Student: The target is a MarR family transcriptional regulator from Eubacteriales, with this sequence: MEQRERPKTMPGGMEENLTVVMMRVRRSVRTALREAVGDAGLTQNEIEVLLFLQRGTFDTARDISRVRGMPRSLVSKAVDQLVKRGFVEACQDKQDRRVVRLRLLPPAQAIVEKLVETRKEFFAQLCRDITREEAAAFYSMVEKMTKNLSEMKNLSERITEEEKEERL

The starting design is a 66-residue minibinder: GPLTPEERLQLAAIAFLTAFAVYDASESEKELDKGLAKVVAEAEKIGREYGDPEYPKLVKEYVYLL

Backbone model:
Amino acid sequence: MEQRERPKTMPGGMEENLTVVMMRVRRSVRTALREAVGDAGLTQNEIEVLLFLQRGTFDTARDISRVRGMPRSLVSKAVDQLVKRGFVEACQDKQDRRVVRLRLLPPAQAIVEKLVETRKEFFAQLCRDITREEAAAFYSMVEKMTKNLSEMKNLSERITEEEKEERL
Amino acid sequence: GPLTPEERLQLAAIAFLTAFAVYDASESEKELDKGLAKVVAEAEKIGREYGDPEYPKLVKEYVYLL
Repeated sequence: MEQRERPKTMPGGMEENLTVVMMRVRRSVRTALREAVGDAGLTQNEIEVLLFLQRGTFDTARDISRVRGMPRSLVSKAVDQLVKRGFVEACQDKQDRRVVRLRLLPPAQAIVEKLVETRKEFFAQLCRDITREEAAAFYSMVEKMTKNLSEMKNLSERITEEEKEERL
Repeated sequence: GPLTPEERLQLAAIAFLTAFAVYDASESEKELDKGLAKVVAEAEKIGREYGDPEYPKLVKEYVYLL
């Protein structure tokens, strides 16, 4: 018994649509953040440092580079400008003086609050009219894609092992 | 070997969807940060396994929009 044609579970071009949406979201949220604080003249890198420090989980320039993938030189330049503005303070760590810790200062409070609110408003609007059922389907799809990604890794490992054995 | 540019973008889109699900399910910034860190850690693991350091950089770029 043969099936002539499988039913499609995804629209044609879905992978292109997801990639395009992902890139448009990035551009749009970054534009919204810059416009929200446009009179302050902050660069995108300076905005990212402020938002990183606001989360409070990590507080060194090395952490910003490691966690956000921003080159250390760009982090250093952004931090230097934020220090000059009085928005950030750099202090040596008491236990390891080679570590420089960063802290948001009170003059940055209003601008950081504006950035946080703008980001929240952006994603609230992005998710407008998404139903509970659509969200549940989205979660199910993500779980399936995550599982499939793990299986793709296992296939790659098998191919690599075959190549190594053939050369031995 | 490393991912092709198309494979990298597709996997990054899946990682971003995972991060968006974390965002939607999280009730605090601390919970969100923990969930996003897990998404990034998985991307770093994949990058090491494929010899593709550009993949986790791309994932970080999108995941931390949230």

How does it sit on the target?

Tutor: All the structures and binding effects discussed here are computed, not measured. The binder's first helix lies along a largely hydrophobic surface that includes the target's Leu18, Met22, Phe123, Phe138 and Tyr139. On its second helix, Asp33 forms a salt bridge with target Arg55. On its third, Glu61 pairs with target Arg26, which the binder's Tyr62 and Leu65 also touch. This design is the first running best, and each mutation is made on the running best of the moment.

Student: Binder Thr18 rests against target Val142. I need a design at least as good as the running best. Does Thr18 to Ala clear that bar?

Tutor: Yes, it roughly matches it in predicted binding. Alanine still reaches Val142, so the threonine hydroxyl seems dispensable here. A tie leaves the running best in place.

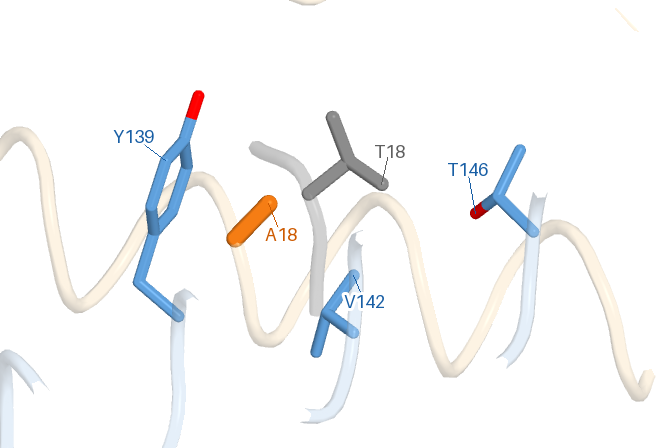
Thr18 to Ala near target Tyr139, Val142 and Thr146, with the old side chain gray, the new one orange and target residues blue. In every panel, a dashed line is a polar contact in that particular model; the discussion ignores those that don't recur across predictions.

Student: Leu32, on the binder's second helix, only grazes target Arg55. Is Leu32 to Tyr bad news for binding?

Tutor: Yes, predicted binding suffers. This design cannot be placed reliably on the target, so contacts offer no explanation.

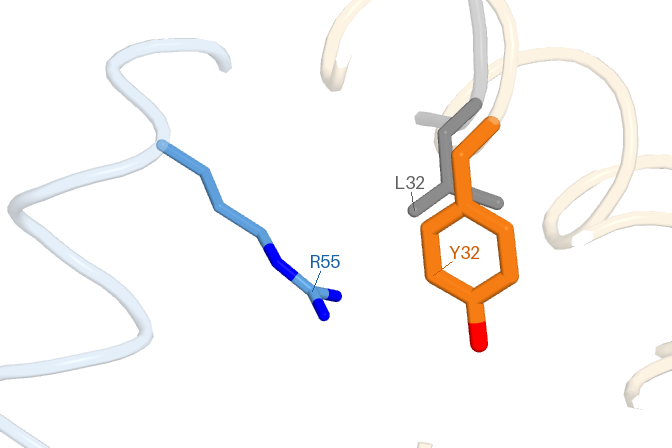
Leu32 to Tyr beside target Arg55.

Student: On the same helix, Tyr50 hardly reaches target Lys153. Does Tyr50 to Arg raise, lower or preserve binding?

Tutor: It is predicted to lower it. A positive charge near that lysine could be unfavorable, but the binding arrangement is too uncertain to confirm this.

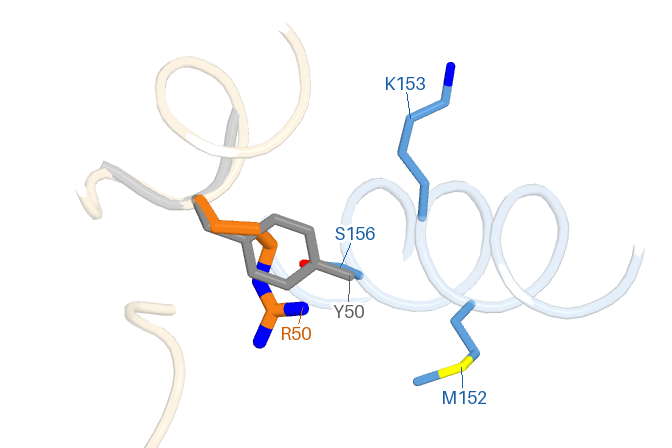
Tyr50 to Arg, overlaid on the earlier design's pose, near target Met152, Lys153 and Ser156.

Student: Leu17, on the binder's first helix, nestles against target Leu18 and Phe138. What does Leu17 to Val do to binding?

Tutor: It impairs predicted binding, and no dependable model of the complex emerges. Valine branches close to the backbone and may fit awkwardly, though that is a guess.

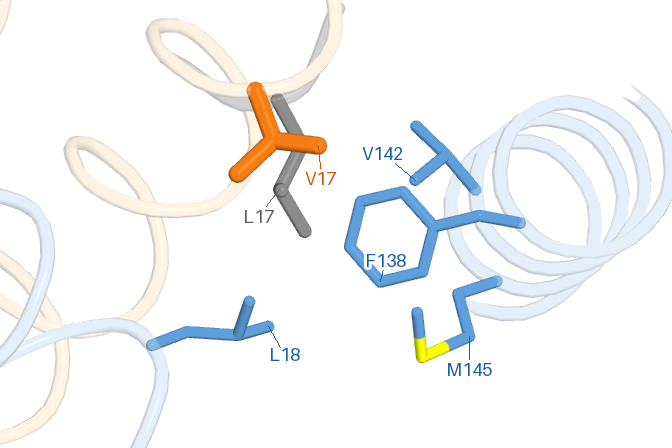
Leu17 to Val among target Leu18, Phe138, Val142 and Met145.

Student: Leu65, on the binder's third helix, touches target Arg26 and Val29. Is Leu65 to Tyr an upgrade?

Tutor: No, a predicted downgrade. The larger ring may be hard to accommodate, but where this design sits is unclear. The start remains the running best.

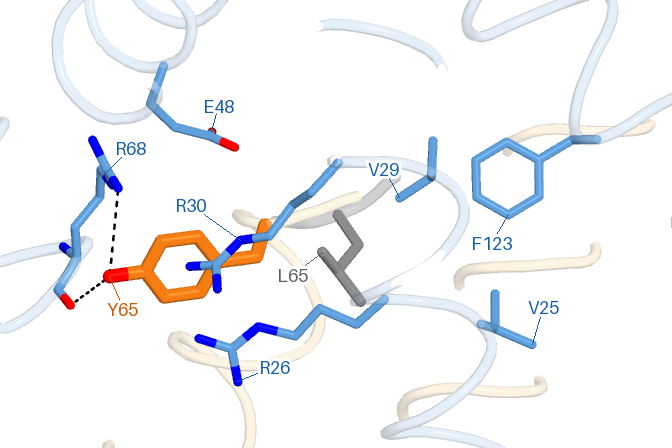
Leu65 to Tyr, with target residues including Arg26, Val29 and Phe123.

Student: Asp24, late in the binder's first helix, just brushes target Tyr139. Is Asp24 to Val at least as good as the running best?

Tutor: Yes, it surpasses it in predicted binding and becomes the running best. Valine meets target Cys127, Ile130 and Ala135, while several contacts shift along the helix. This nonpolar patch probably suits a hydrocarbon side chain better than a carboxylate, which is costly to take out of water.

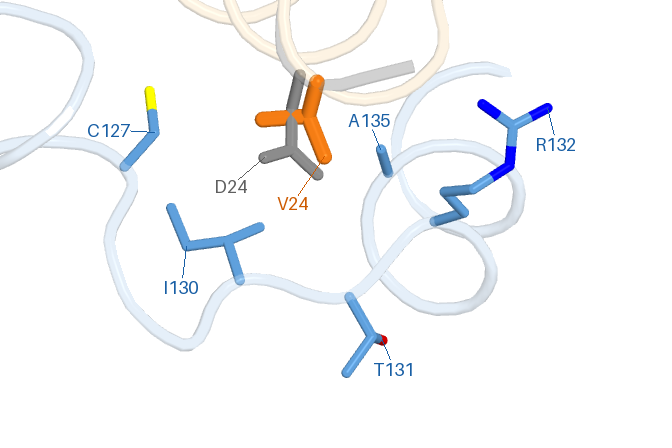
Asp24 to Val near target Cys127, Ile130 and Ala135, with the old binder overlaid on the new pose.

Student: Next door, binder Ala25 makes a backbone hydrogen bond to target Arg132. Is Ala25 to Leu bad news?

Tutor: No, good news: predicted binding rises sharply. Leucine keeps that bond and also lies against target Arg132, Ala135 and Ala136. It likely covers nonpolar surface that alanine is too short to reach. The running best now carries Val24 and Leu25.

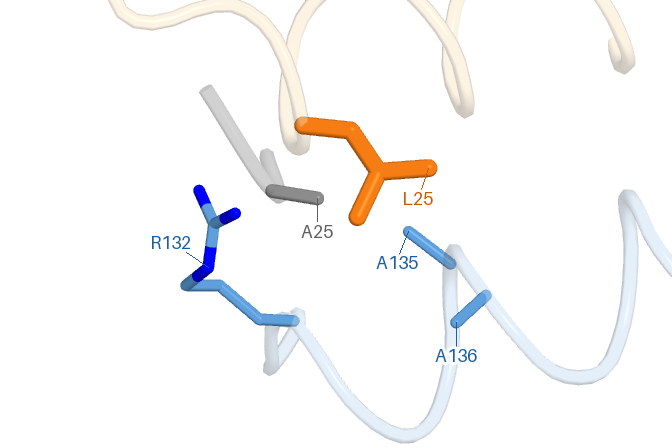
Ala25 to Leu beside target Arg132, Ala135 and Ala136.

Student: Binder Leu17 still touches target Leu18 and Phe138. Does Leu17 to Tyr raise, lower or preserve binding?

Tutor: It preserves it, as modelled. Tyrosine keeps both contacts, adds target Val21, and hydrogen bonds to the backbone of target Leu18 and Met22. Those bonds may only repay the cost of burying a hydroxyl. Leucine stays.

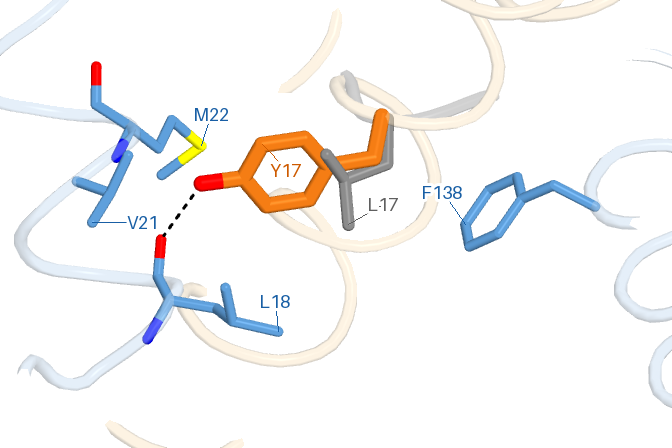
Leu17 to Tyr among target Leu18, Val21, Met22 and Phe138.

Student: Ala21, on the binder's first helix, sits against target Ala135 and Tyr139. Explain what Ala21 to Gln does.

Tutor: It severely impairs predicted binding. Glutamine touches the same two residues, but binder Thr18 loses target Tyr139 and binder Leu25 loses target Ala136. The helices probably approach so closely here that a longer, polar side chain disturbs the packing on either side.

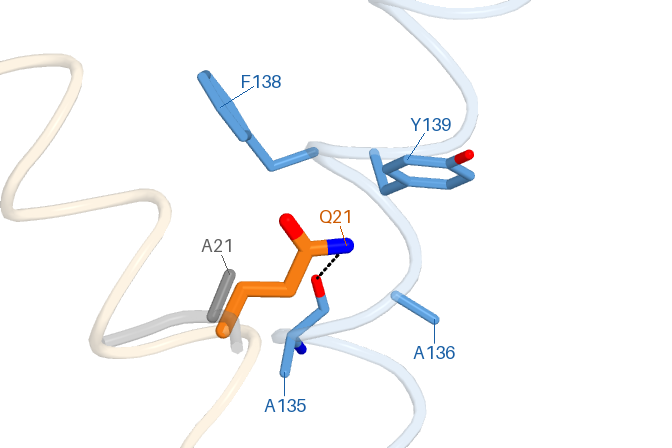
Ala21 to Gln near target Ala135, Ala136, Phe138 and Tyr139.

Student: Tyr64, on the binder's third helix, leans on target Val67 and Arg68, with a backbone hydrogen bond to the latter. Is Tyr64 to Glu an upgrade?

Tutor: No, it is computed to be a downgrade. Glutamate only skims target Arg55, Val67 and Arg68, and binder Lys60 loses its hydrogen bond to target Arg66. An acid looks attractive among arginines, but the ring's packing appears to be worth more.

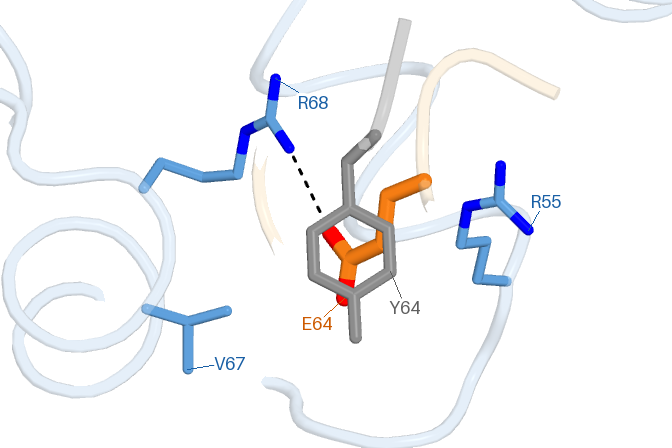
Tyr64 to Glu near target Arg55, Val67 and Arg68.

Student: Binder Glu61 lies against target Arg26 and forms a salt bridge with it. Does Glu61 to Asp keep up with the running best?

Tutor: Yes, predicted binding is about level. The shorter acid gives up the packing but keeps the salt bridge, which suggests that the charge pairing is enough. Glutamate stays.

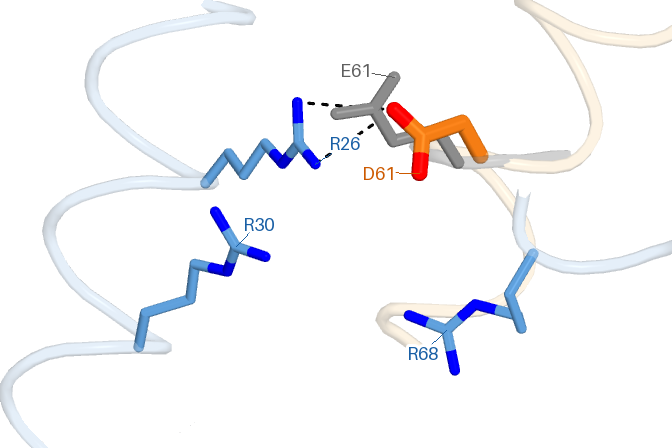
Glu61 to Asp near target Arg26, Arg30 and Arg68.

Student: Binder Thr18 now rests on target Tyr139. Is Thr18 to Ser bad news?

Tutor: Yes, binding is expected to suffer. Serine makes only faint contact with target Phe138, Tyr139 and Val142. Since alanine is tolerated, albeit in the starting design, size alone is an unlikely cause. Keeping a hydroxyl while losing a methyl may suit this hydrophobic spot poorly.

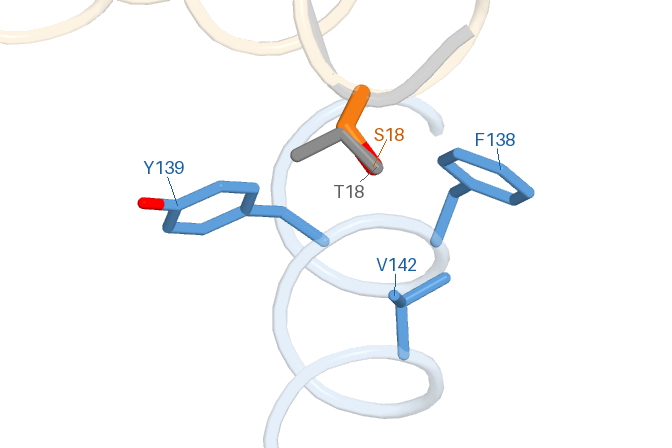
Thr18 to Ser near target Phe138, Tyr139 and Val142.

Student: Binder Leu25 covers target Arg132, Ala135 and Ala136. Does Leu25 to Glu raise, lower or preserve binding?

Tutor: It lowers predicted binding greatly. Glutamate scarcely engages those residues, the backbone hydrogen bond to Arg132 goes, and no salt bridge replaces it. Together with the alanine comparison, this points to a preference for nonpolar bulk, despite the nearby positive charge.

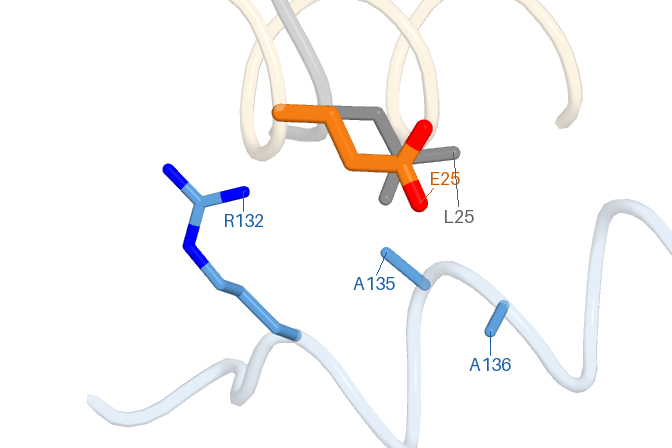
Leu25 to Glu beside target Arg132, Ala135 and Ala136.

Student: Phe20, on the binder's first helix, contacts target Phe123, Leu126 and Cys127. What does Phe20 to Leu do?

Tutor: It enhances predicted binding, so Leu20 joins Val24 and Leu25 in the running best. Leucine keeps Phe123 and Leu126 but loses Cys127. Elsewhere, binder Ala13 gains target Met22, binder Val22 gains target Tyr139, and the backbone of binder Leu66 hydrogen bonds to target Arg119. The smaller side chain may let the whole binder settle more comfortably.

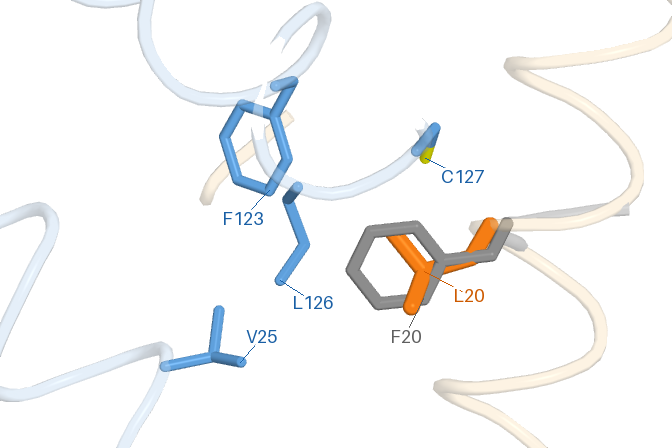
Phe20 to Leu among target Val25, Phe123, Leu126 and Cys127.

Student: Leu66, at the binder's tail, touches target Phe123, and its backbone bonds to target Arg55 and Arg119. Is Leu66 to Ile an upgrade?

Tutor: No, more of a sidegrade in the predictions. Isoleucine loses the Arg119 bond but keeps the other two partners, so either isomer seems to serve. Leucine stays.

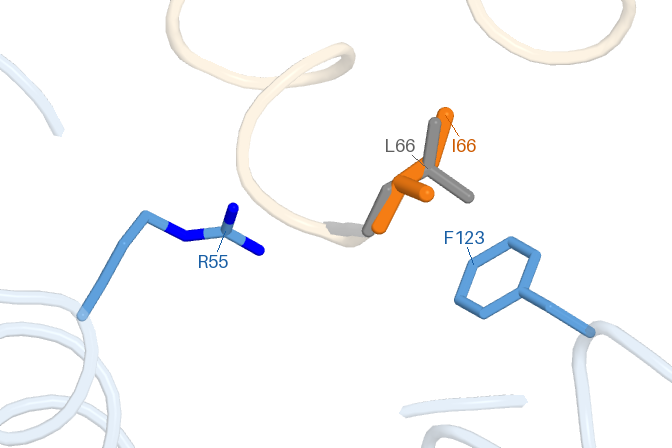
Leu66 to Ile near target Arg55 and Phe123.

Student: Return to binder Leu17, against target Leu18 and Phe138. Does Leu17 to Gly clear the bar set by the running best?

Tutor: Yes, it is predicted to match it, though it does not replace it. Glycine retains only a trace of contact with Phe138. The contacts don't explain why removing the side chain is tolerated when valine is not, although those mutations are made in different backgrounds.

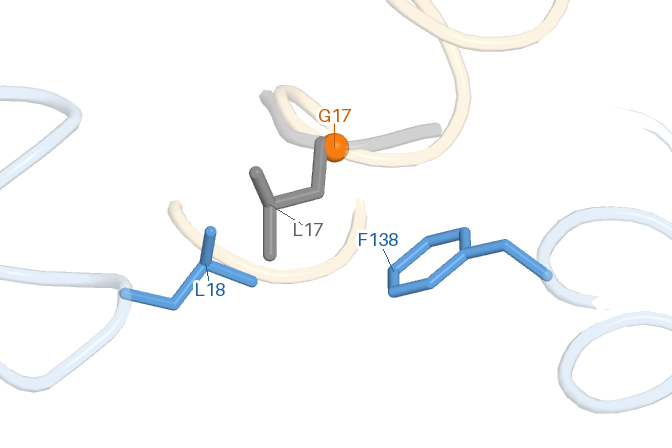
Leu17 to Gly near target Leu18 and Phe138.

Student: Binder Val24 now touches target Cys127, Ile130, Arg132 and Ala135, with a backbone hydrogen bond to Arg132. Is Val24 to Ile bad news?

Tutor: No, the prediction is neutral. Isoleucine makes the same contacts, so valine probably covers the patch well enough, and it is kept.

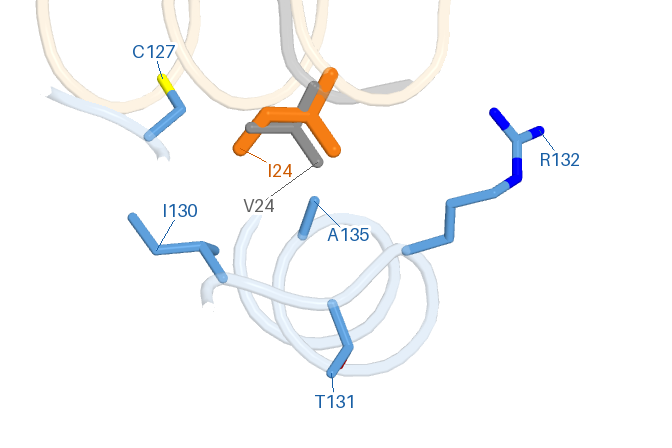
Val24 to Ile beside target Cys127, Ile130, Arg132 and Ala135.

Student: Lys60, on the binder's third helix, hydrogen bonds to the backbone of target Arg66 and lies along target Arg68. Does Lys60 to Ala raise, lower or preserve binding?

Tutor: It preserves predicted binding. Alanine loses both interactions and merely grazes target Val67. Perhaps the lysine's contacts are offset by repulsion from the arginines. The running best is unchanged.

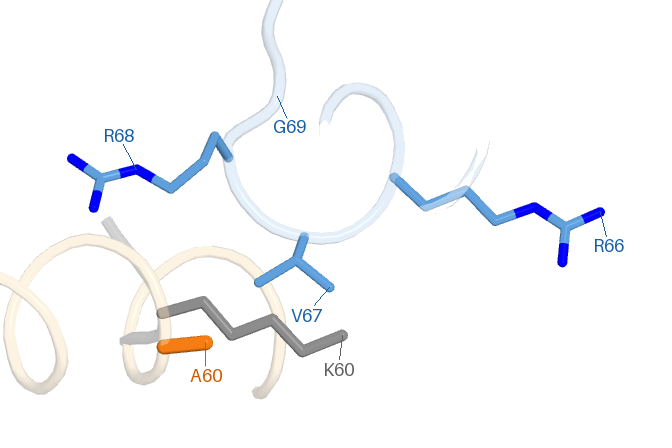
Lys60 to Ala near target Arg66, Val67, Arg68 and Gly69.

Student: Glu27, in the loop after the binder's first helix, has only marginal contact with target Arg132. Explain what Glu27 to Phe does.

Tutor: It leaves predicted binding about unchanged. The ring settles against Arg132, but this contact may be too exposed to add much. Glutamate stays.

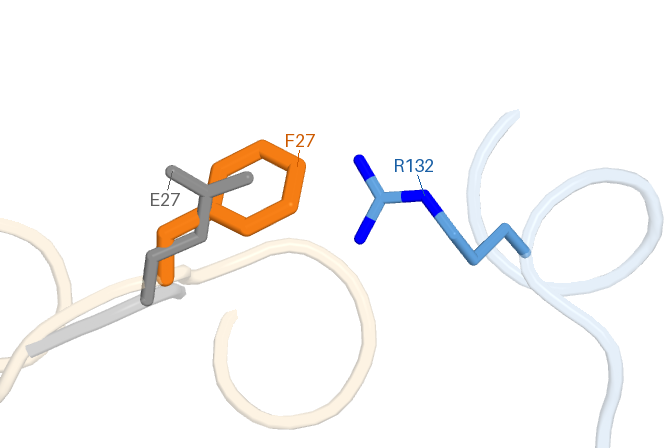
Glu27 to Phe beside target Arg132.

Student: Which design ranks best overall?

Tutor: The one combining Phe20 to Leu, Asp24 to Val and Ala25 to Leu. It is predicted to bind far better than the start, and its interface is modelled with confidence. Its sequence is: GPLTPEERLQLAAIAFLTALAVYVLSESEKELDKGLAKVVAEAEKIGREYGDPEYPKLVKEYVYLL

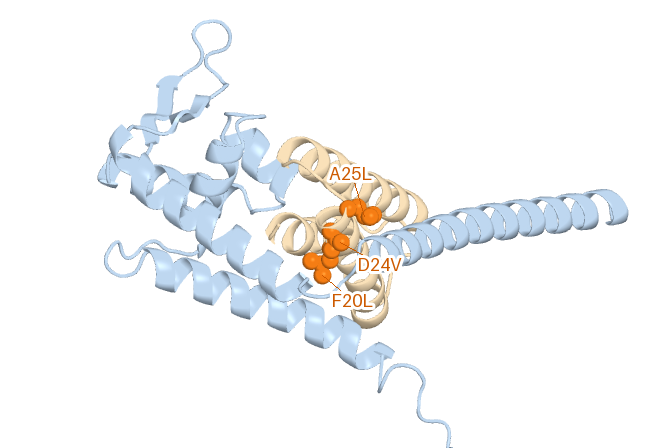
The whole final complex, with the target pale blue, the binder pale orange and the side chains that differ from the start as orange spheres.

Student: So what does this target want from a binder?

Tutor: The predictions favor a first helix with nonpolar side chains sized to each site. Binder position 24 does well with valine or isoleucine against target Cys127, Ile130 and Ala135. Binder position 25 strongly favors leucine over alanine or glutamate, facing target Arg132, Ala135 and Ala136. Bigger is not always better: the binder fares better with leucine than phenylalanine at 20, and much better with alanine than glutamine at 21.

On the binder's third helix, they favor keeping Tyr64 against target Val67 and Arg68, and Leu65 against target Arg26 and Val29. Either acid at binder position 61 pairs with that Arg26. Binder positions 27, 60 and 66 tolerate the mutations tried, and 17 accepts tyrosine or glycine, without gain.

The predictions argue against serine at binder position 18, valine at 17, tyrosine at 32 or 65, and arginine at 50. They also argue against trading a well-packed side chain for an acid just because a target arginine is close, as binder positions 25 and 64 both show.